# A helical minibinder against YGL242C

The target was the ankyrin repeat-containing protein YGL242C from Hanseniaspora.

Target sequence: MSTEDSQGASFQEQLLSIPNLDNLSLFQTIEKEINDAEKFSSLINSSKNVQGLPFLYLLCYKAAWDTLNYILDSDTIMLNDEVLTDDINKDSCIHGLMKYCVEEDDVSFAKYILENLIECGFNVKIKNANNLTPLDYYLQKNGNKPDEVVDVLMSTEFKNDIDEGIEIDEFDE

Starting binder: MLSEDEEDEAFFELFLAAYLAGRDTGMSPKERMKAVLASMSPEGRRRFLERLERYRDDRKRRRR

Co-folded model of the target and the binder:
């Protein structure tokens, strides 16, 4: 990798420019230039903008699906889905996706992205600084209106409870 | 007769409102789920759990 620093943007600065326009081409260029999956994964998981927003959070909040899907399909990129925004908010990337869903009123696309994150093992139970899981956050913002995003979040959050702690027979009669 | 979708939506909205309200009393998500389920009729509980089963995802976490 070149160490000449005569040009402008660092890899971190370039990476953080990707989510706004879903610039997969730039993402892949950085990947090739680094040419080291462990290093690239470390960059992805540690990069935050000046507001303390992690790269993964920004991908979700901007619904940058081309880049996100490429990462999720990778055999070599290892994500840390528990990287949080700054200490004031402590939002997970799924909180960011819920923010997208509420602001853009785009349940269908948010559900689609959410299902893919869950398939990859993302943690839907992370609480932010206000003690809100993504489900709590979404319900608070959407006025408790049922929709497919709520269905996916609720069934996922209580998956283990259904299997272990909420026995169907417990409510017999 | 109301459509099943209209009945399900109204029922689930009441559940969600009660579930979120439980947060204000300091209950964990699991405690809130159990409390709202315990307040339902047996038919209501079965209907809700059936809805959750349709959306359950058993897929493994991505390797780290």

Every structure here was modeled, and every verdict on binding is a prediction drawn from those models, not a measurement.

## Helices 1 and 2 and their neighbors

Let's begin with R23H. In the binder's first helix, R23 hydrogen-bonded to the backbone of target N130 and rested against L132. This mutant's predicted affinity was far below that of the current lead, at this point the starting design. The model could not place it reliably. Histidine probably lacked the reach to replace arginine's hydrogen bond.

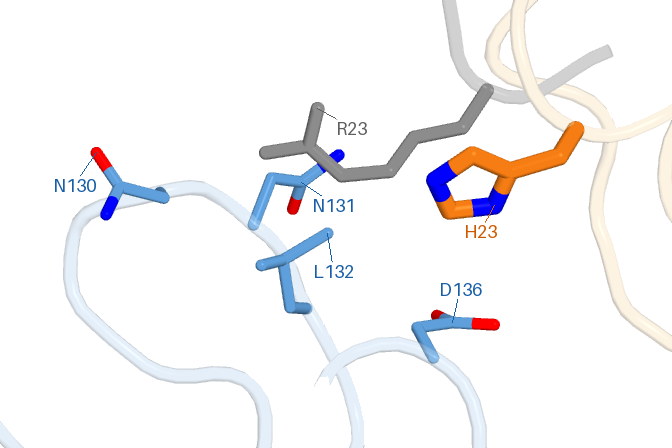
R23H near target N130, N131, L132 and D136, with the old side chain gray, the new one orange and target residues blue. Only one of the repeated predictions is pictured each time, with dashes for its possible hydrogen bonds; only those that persist from model to model count as bonds in the text.

Next came L20D+L37I+A38E+R61H. Binder L20 lay against target D136, L139 and Q140, and L37 touched I166, while A38 and R61 had no lasting partners. The predicted verdict against the current lead: far worse, with no dependable bound structure. An aspartate beside target D136 would plausibly be repelled, but the replacements were not tested separately.

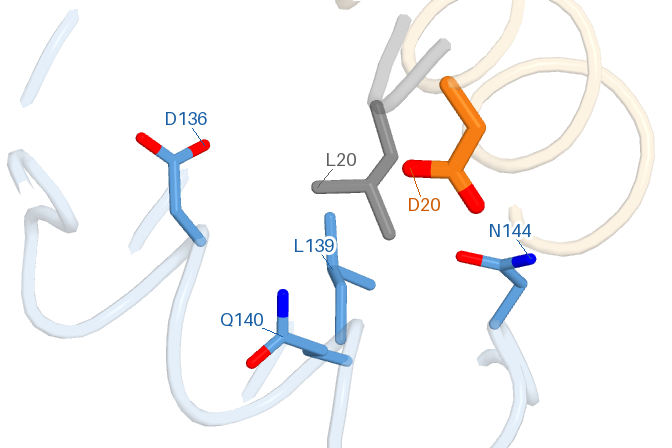
L20D, overlaid on the earlier pose, near target D136, L139, Q140 and N144.

Then M33F, in helix 2, where the methionine sat against target M154 and F158. Following this replacement, predicted binding was enhanced, and the mutant became the current lead. F33 kept those partners and reached D161 and I162 as well. Elsewhere, binder K34 formed a salt bridge with target E164, L49 met I162, and R56 hydrogen-bonded to the K159 backbone. The broad, rigid ring likely covered this largely nonpolar patch more fully.

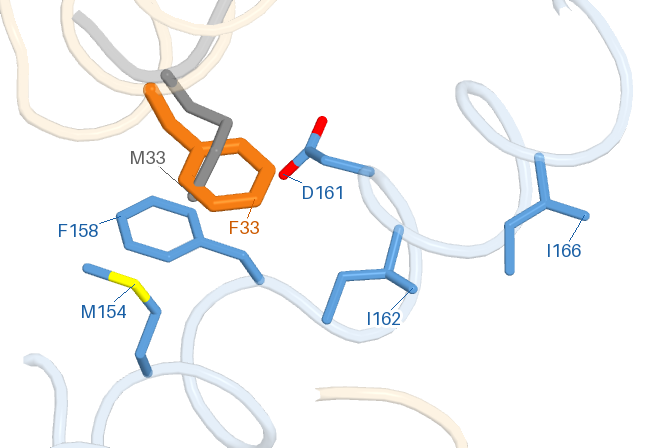
M33F among target M154, F158, D161, I162 and I166.

F15V+P29S+L49D+R63Y spanned the binder. F15 touched target M154, P29 met K127 and F158, L49 lay on I162, G165 and I166, and R63, in the tail, touched E119. With these replacements in place, the binder was predicted to fall far short of the current lead, and its position was uncertain. Putting a charge against the isoleucines may have been costly, though the other changes could have contributed.

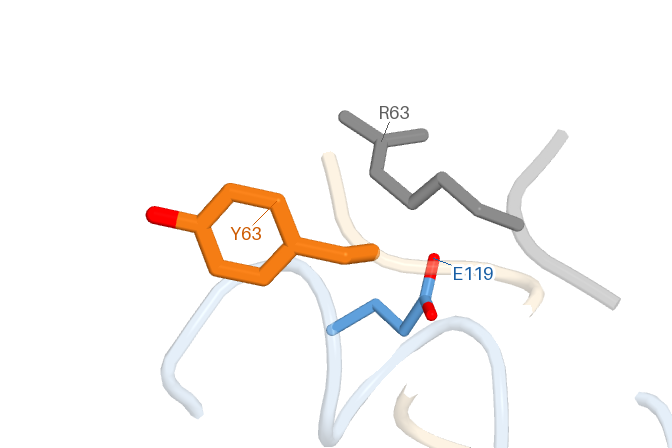
R63Y, overlaid on the earlier pose, beside target E119.

## Around target P146 and D151

In helix 1, F12L replaced a ring that leaned on target P146 and V150. The binder ended up with about the same predicted binding, so the current lead stayed. L12 held on to P146 but not V150, and binder R56 picked up target I162. Apparently a smaller nonpolar side chain could do this job.

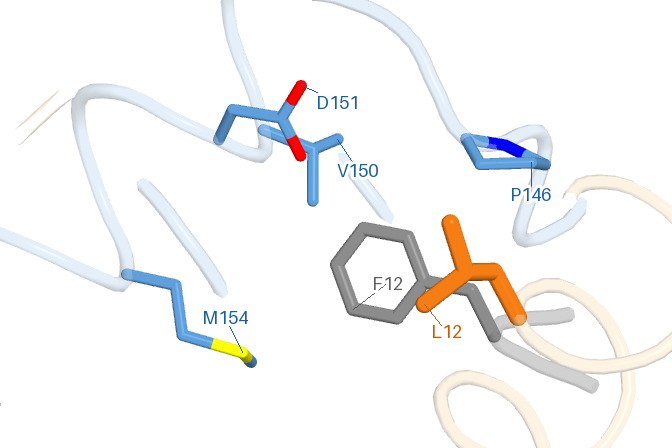
F12L near target P146, V150, D151 and M154.

Over in helix 3, Y55V replaced a tyrosine that touched target K111, D151 and V152. Once it had valine there, the binder was predicted to hold the target more tightly, and this became the current lead. V55 gave up K111, kept D151 and V152, and added S155. A compact side chain may have let the helix settle more comfortably against the target.

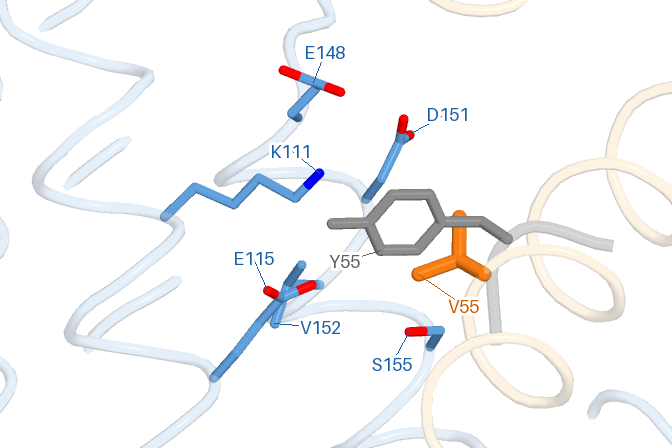
Y55V near target K111, E115, E148, D151, V152 and S155.

E13A shortened a helix 1 residue that rested on target P146. Seemingly, the mutant's modeled affinity was about that of the current lead, and it was not kept. Alanine still touched P146, suggesting that the contact needed only the base of the side chain, not the charge.

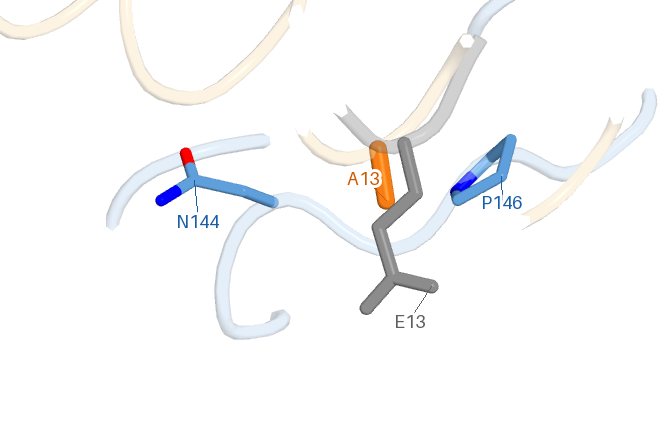
E13A beside target N144 and P146.

## The M154 and F158 patch and the binder's tail

Now consider F15V+Y19R+F33Y+R56E. Binder F15, Y19 and F33 all touched target M154. Y19 also covered L135, L139 and F158, and F33 met F158 and D161. R56 hydrogen-bonded to the K159 backbone and formed a salt bridge with D163. Mutant versus current lead, as computed: far worse, with no trustworthy placement. Arginine on a greasy patch and glutamate facing an aspartate were both plausible causes, neither isolated.

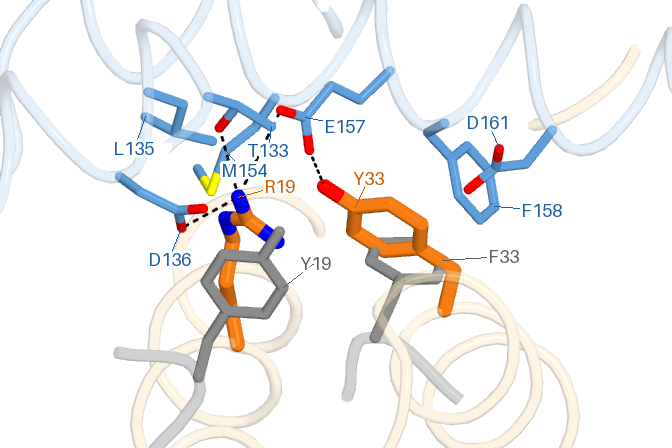
Y19R and F33Y near target T133, L135, D136, M154, E157, F158 and D161.

The next mutant was F15H+R51Y+E53R+R62L. Binder F15 touched target M154, and R51 formed a salt bridge with D151. E53 lay on I166, close to the like-charged D163, and R62 paired with E115. Following these replacements, predicted binding improved, and all were carried into the current lead.

H15 had no lasting target contact. Y51 lay against D151 and hydrogen-bonded to it, while R53 rested on I162 and I166. L62 nestled among Y112, E115, N116 and E119, with a backbone hydrogen bond to E119. Its neighbor R63 left the packing against E119 and gained a hydrogen bond to N69, contact with L72 and a salt bridge with D73. V55 lost V152. A better anchored tail and relief of charge repulsion could both have helped, but no single replacement can take the credit.

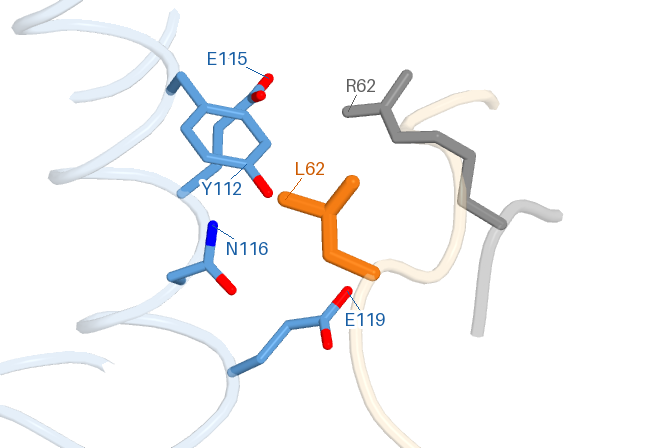
R62L among target Y112, E115, N116 and E119, with the old binder overlaid on the new pose.

Then came F12Y+Y19L+L52Y+L62F. Binder F12 touched target P146, and Y19 covered L135, L139, M154 and F158. L52 met M154, S155 and I162, and L62 occupied its site by Y112 and N116. With these in place, the binder was expected to underperform the current lead badly, and no convincing complex emerged. Rings may have crowded the leucine sites, or L19 may have covered too little.

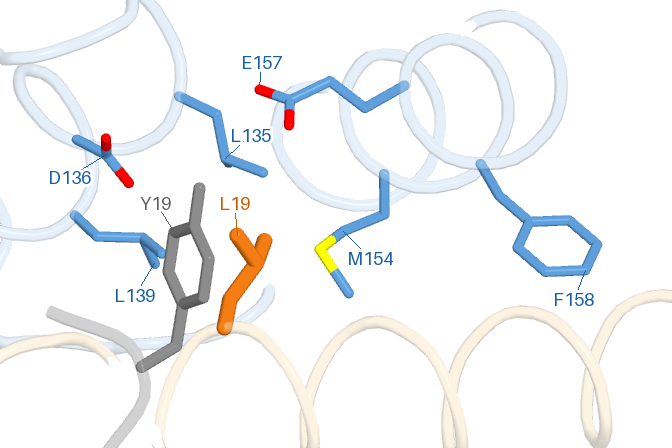
Y19L near target L135, D136, L139, M154, E157 and F158.

In E9Q+F33L+V55W+L62R, the old residues were E9 on target P146, F33 on M154, F158 and D161, V55 on D151 and S155, and L62 by Y112 and N116. The binder ended up with far weaker predicted binding and no settled position. Losing the ring at 33 and restoring bulk at 55 both ran against earlier gains, although their shares could not be separated.

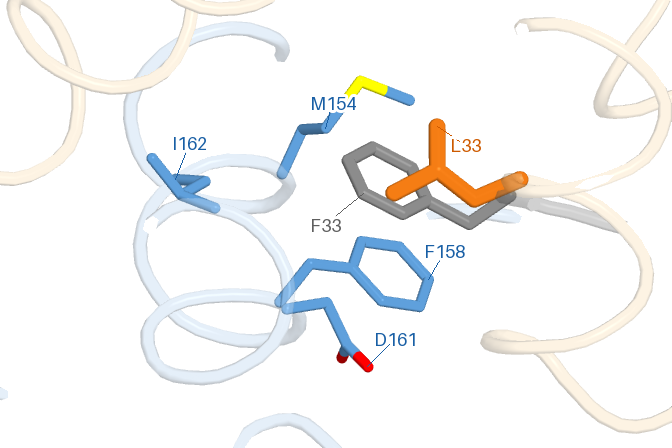
F33L, overlaid on the earlier pose, near target M154, F158, D161 and I162.

## Helix 1 and the stretch from target D161 to D169

L16V shortened a helix 1 residue surrounded by target L139, N144, P146, V150 and M154. Once it carried valine, the binder was predicted to grip more loosely, so leucine stayed. V16 reached only L139 and P146. Its neighbors rearranged: F12 gained target D151 and M154, L20 traded D136 for N144, A17 lost N144, and Y19 lost L139. Valine probably left a gap that these shifts could not make up for.

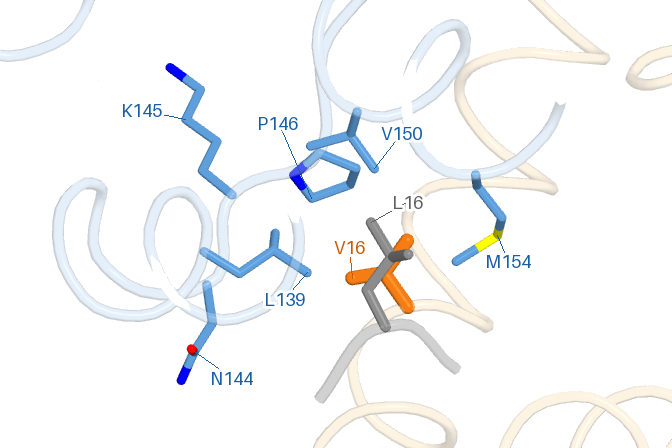
L16V among target L139, N144, K145, P146, V150 and M154.

K30E reversed the charge of a helix 2 lysine that lay against target D161 and formed a salt bridge with it. The mutant's predicted affinity appeared about level with that of the current lead, which was retained. E30 only grazed F158 and D161, and in the tail, packing against target E119 passed from L62 to R63. The salt bridge apparently contributed little, perhaps because it was exposed to water.

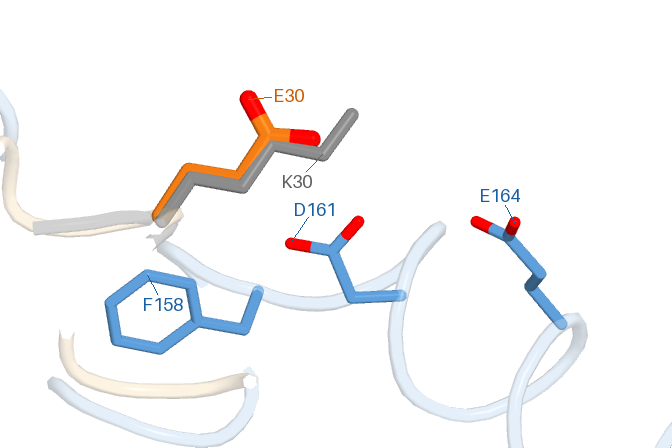
K30E near target F158, D161 and E164.

F12E returned to the binder ring resting on target P146. The computed comparison with the current lead: far worse, with no reliable binding arrangement. Since leucine had been tolerated, the likely problem was putting a charge where nonpolar packing was needed, either against the target or within the binder.

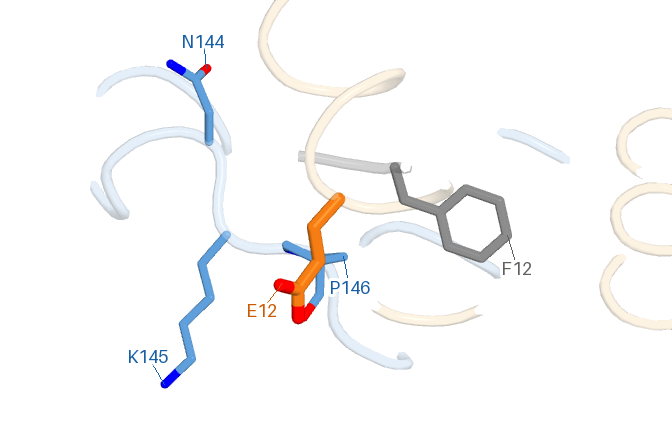
F12E, overlaid on the earlier pose, near target N144, K145 and P146.

Next was A17V+R45Q+L49F+V55T. Binder A17 touched target N144, and R45 formed a salt bridge with D169. L49 lay on I162, G165 and I166, and V55 on D151 and S155. Following these replacements, predicted binding was greatly reduced, and the model could not dock the mutant with confidence. The loss of R45's charge or crowding at 17 or 49 might explain it, but none was tested alone.

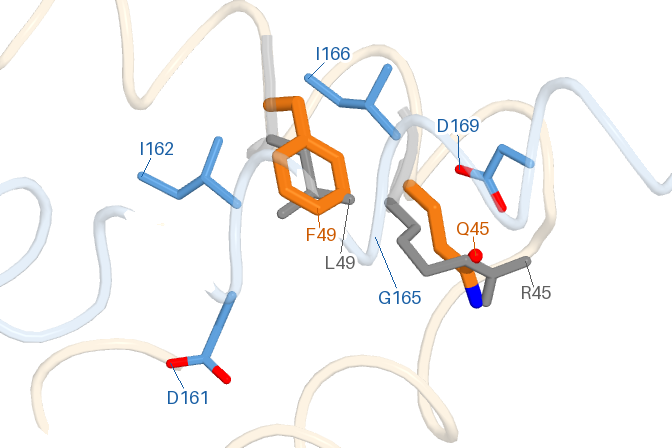
L49F and R45Q, overlaid on the earlier pose, near target D161, I162, G165, I166 and D169.

L49V on its own trimmed the helix 3 leucine lying on target I162, G165 and I166. With valine in place, the binder was predicted to roughly match the current lead, and the replacement was not adopted. V49 lost G165 but kept both isoleucines, which were probably the partners that mattered.

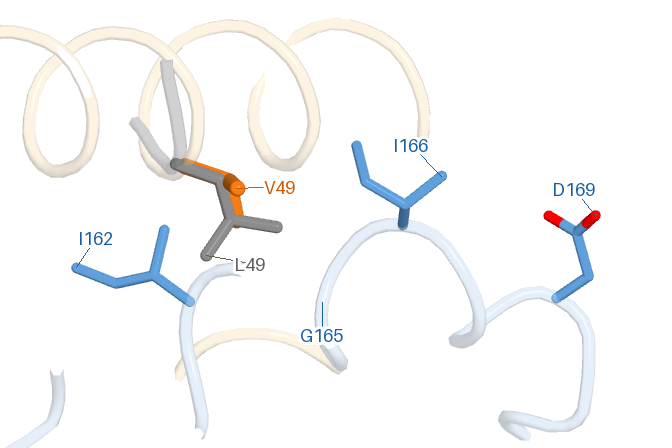
L49V beside target I162, G165, I166 and D169.

K30Y put a ring in place of the binder lysine paired with target D161. This mutant ended up with far poorer predicted binding than the current lead and could not be positioned reliably. The lost salt bridge was an unlikely cause, since glutamate had been tolerated. Tyrosine's bulk may have interfered, but the contacts did not explain the result.

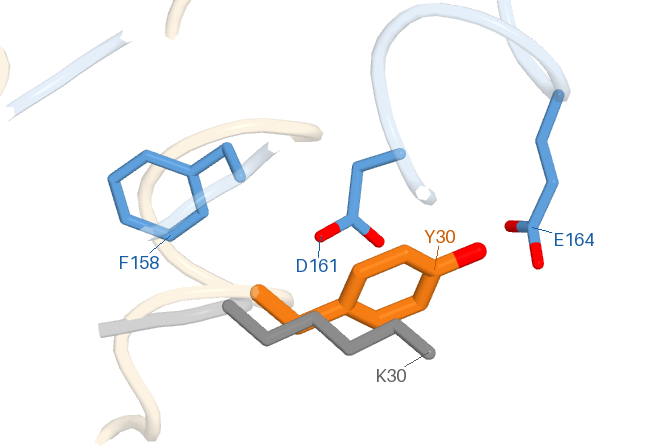
K30Y, overlaid on the earlier pose, near target F158, D161 and E164.

## The whole interface

The best design carried F15H+M33F+R51Y+E53R+Y55V+R62L. It was predicted to bind far better than the starting design, with a confidently modeled interface.

Final binder: MLSEDEEDEAFFELHLAAYLAGRDTGMSPKERFKAVLASMSPEGRRRFLEYLRRVRDDRKRLRR

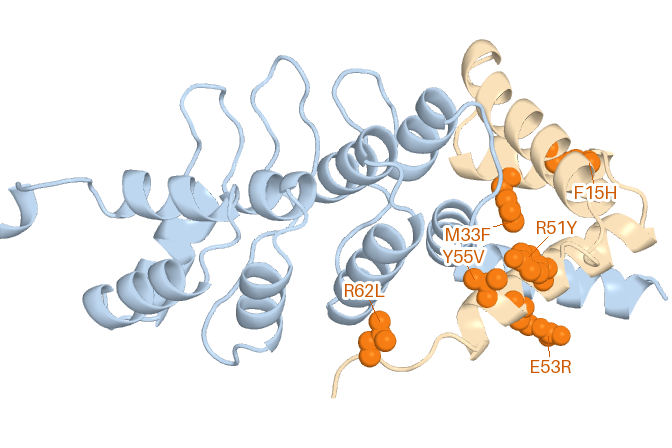
The final complex, with the target pale blue, the binder pale orange and side chains that differ from the start as orange spheres.

So what does this target want? The predictions favored nonpolar coverage of target L139, P146, M154, F158, I162 and I166. On the binder, that meant leucine over valine at 16, phenylalanine over methionine at 33, and a nonpolar residue at 12 and probably 49. Y19, L20, F48 and L52 completed the patch, though none was tested alone. At 55, compact valine was favored over tyrosine.

Around that patch, the predictions favored R23, which reached the backbone of target N130, and the final model paired binder R32, R45, R56, R59 and R63 with target acids. H15, Y51, R53 and the tail's L62 were supported only as a group. Binder E13 and the K30 salt bridge appeared dispensable. The clearest things to avoid, by these predictions, were glutamate at 12, a shortened side chain at 16, histidine at 23 and tyrosine at 30.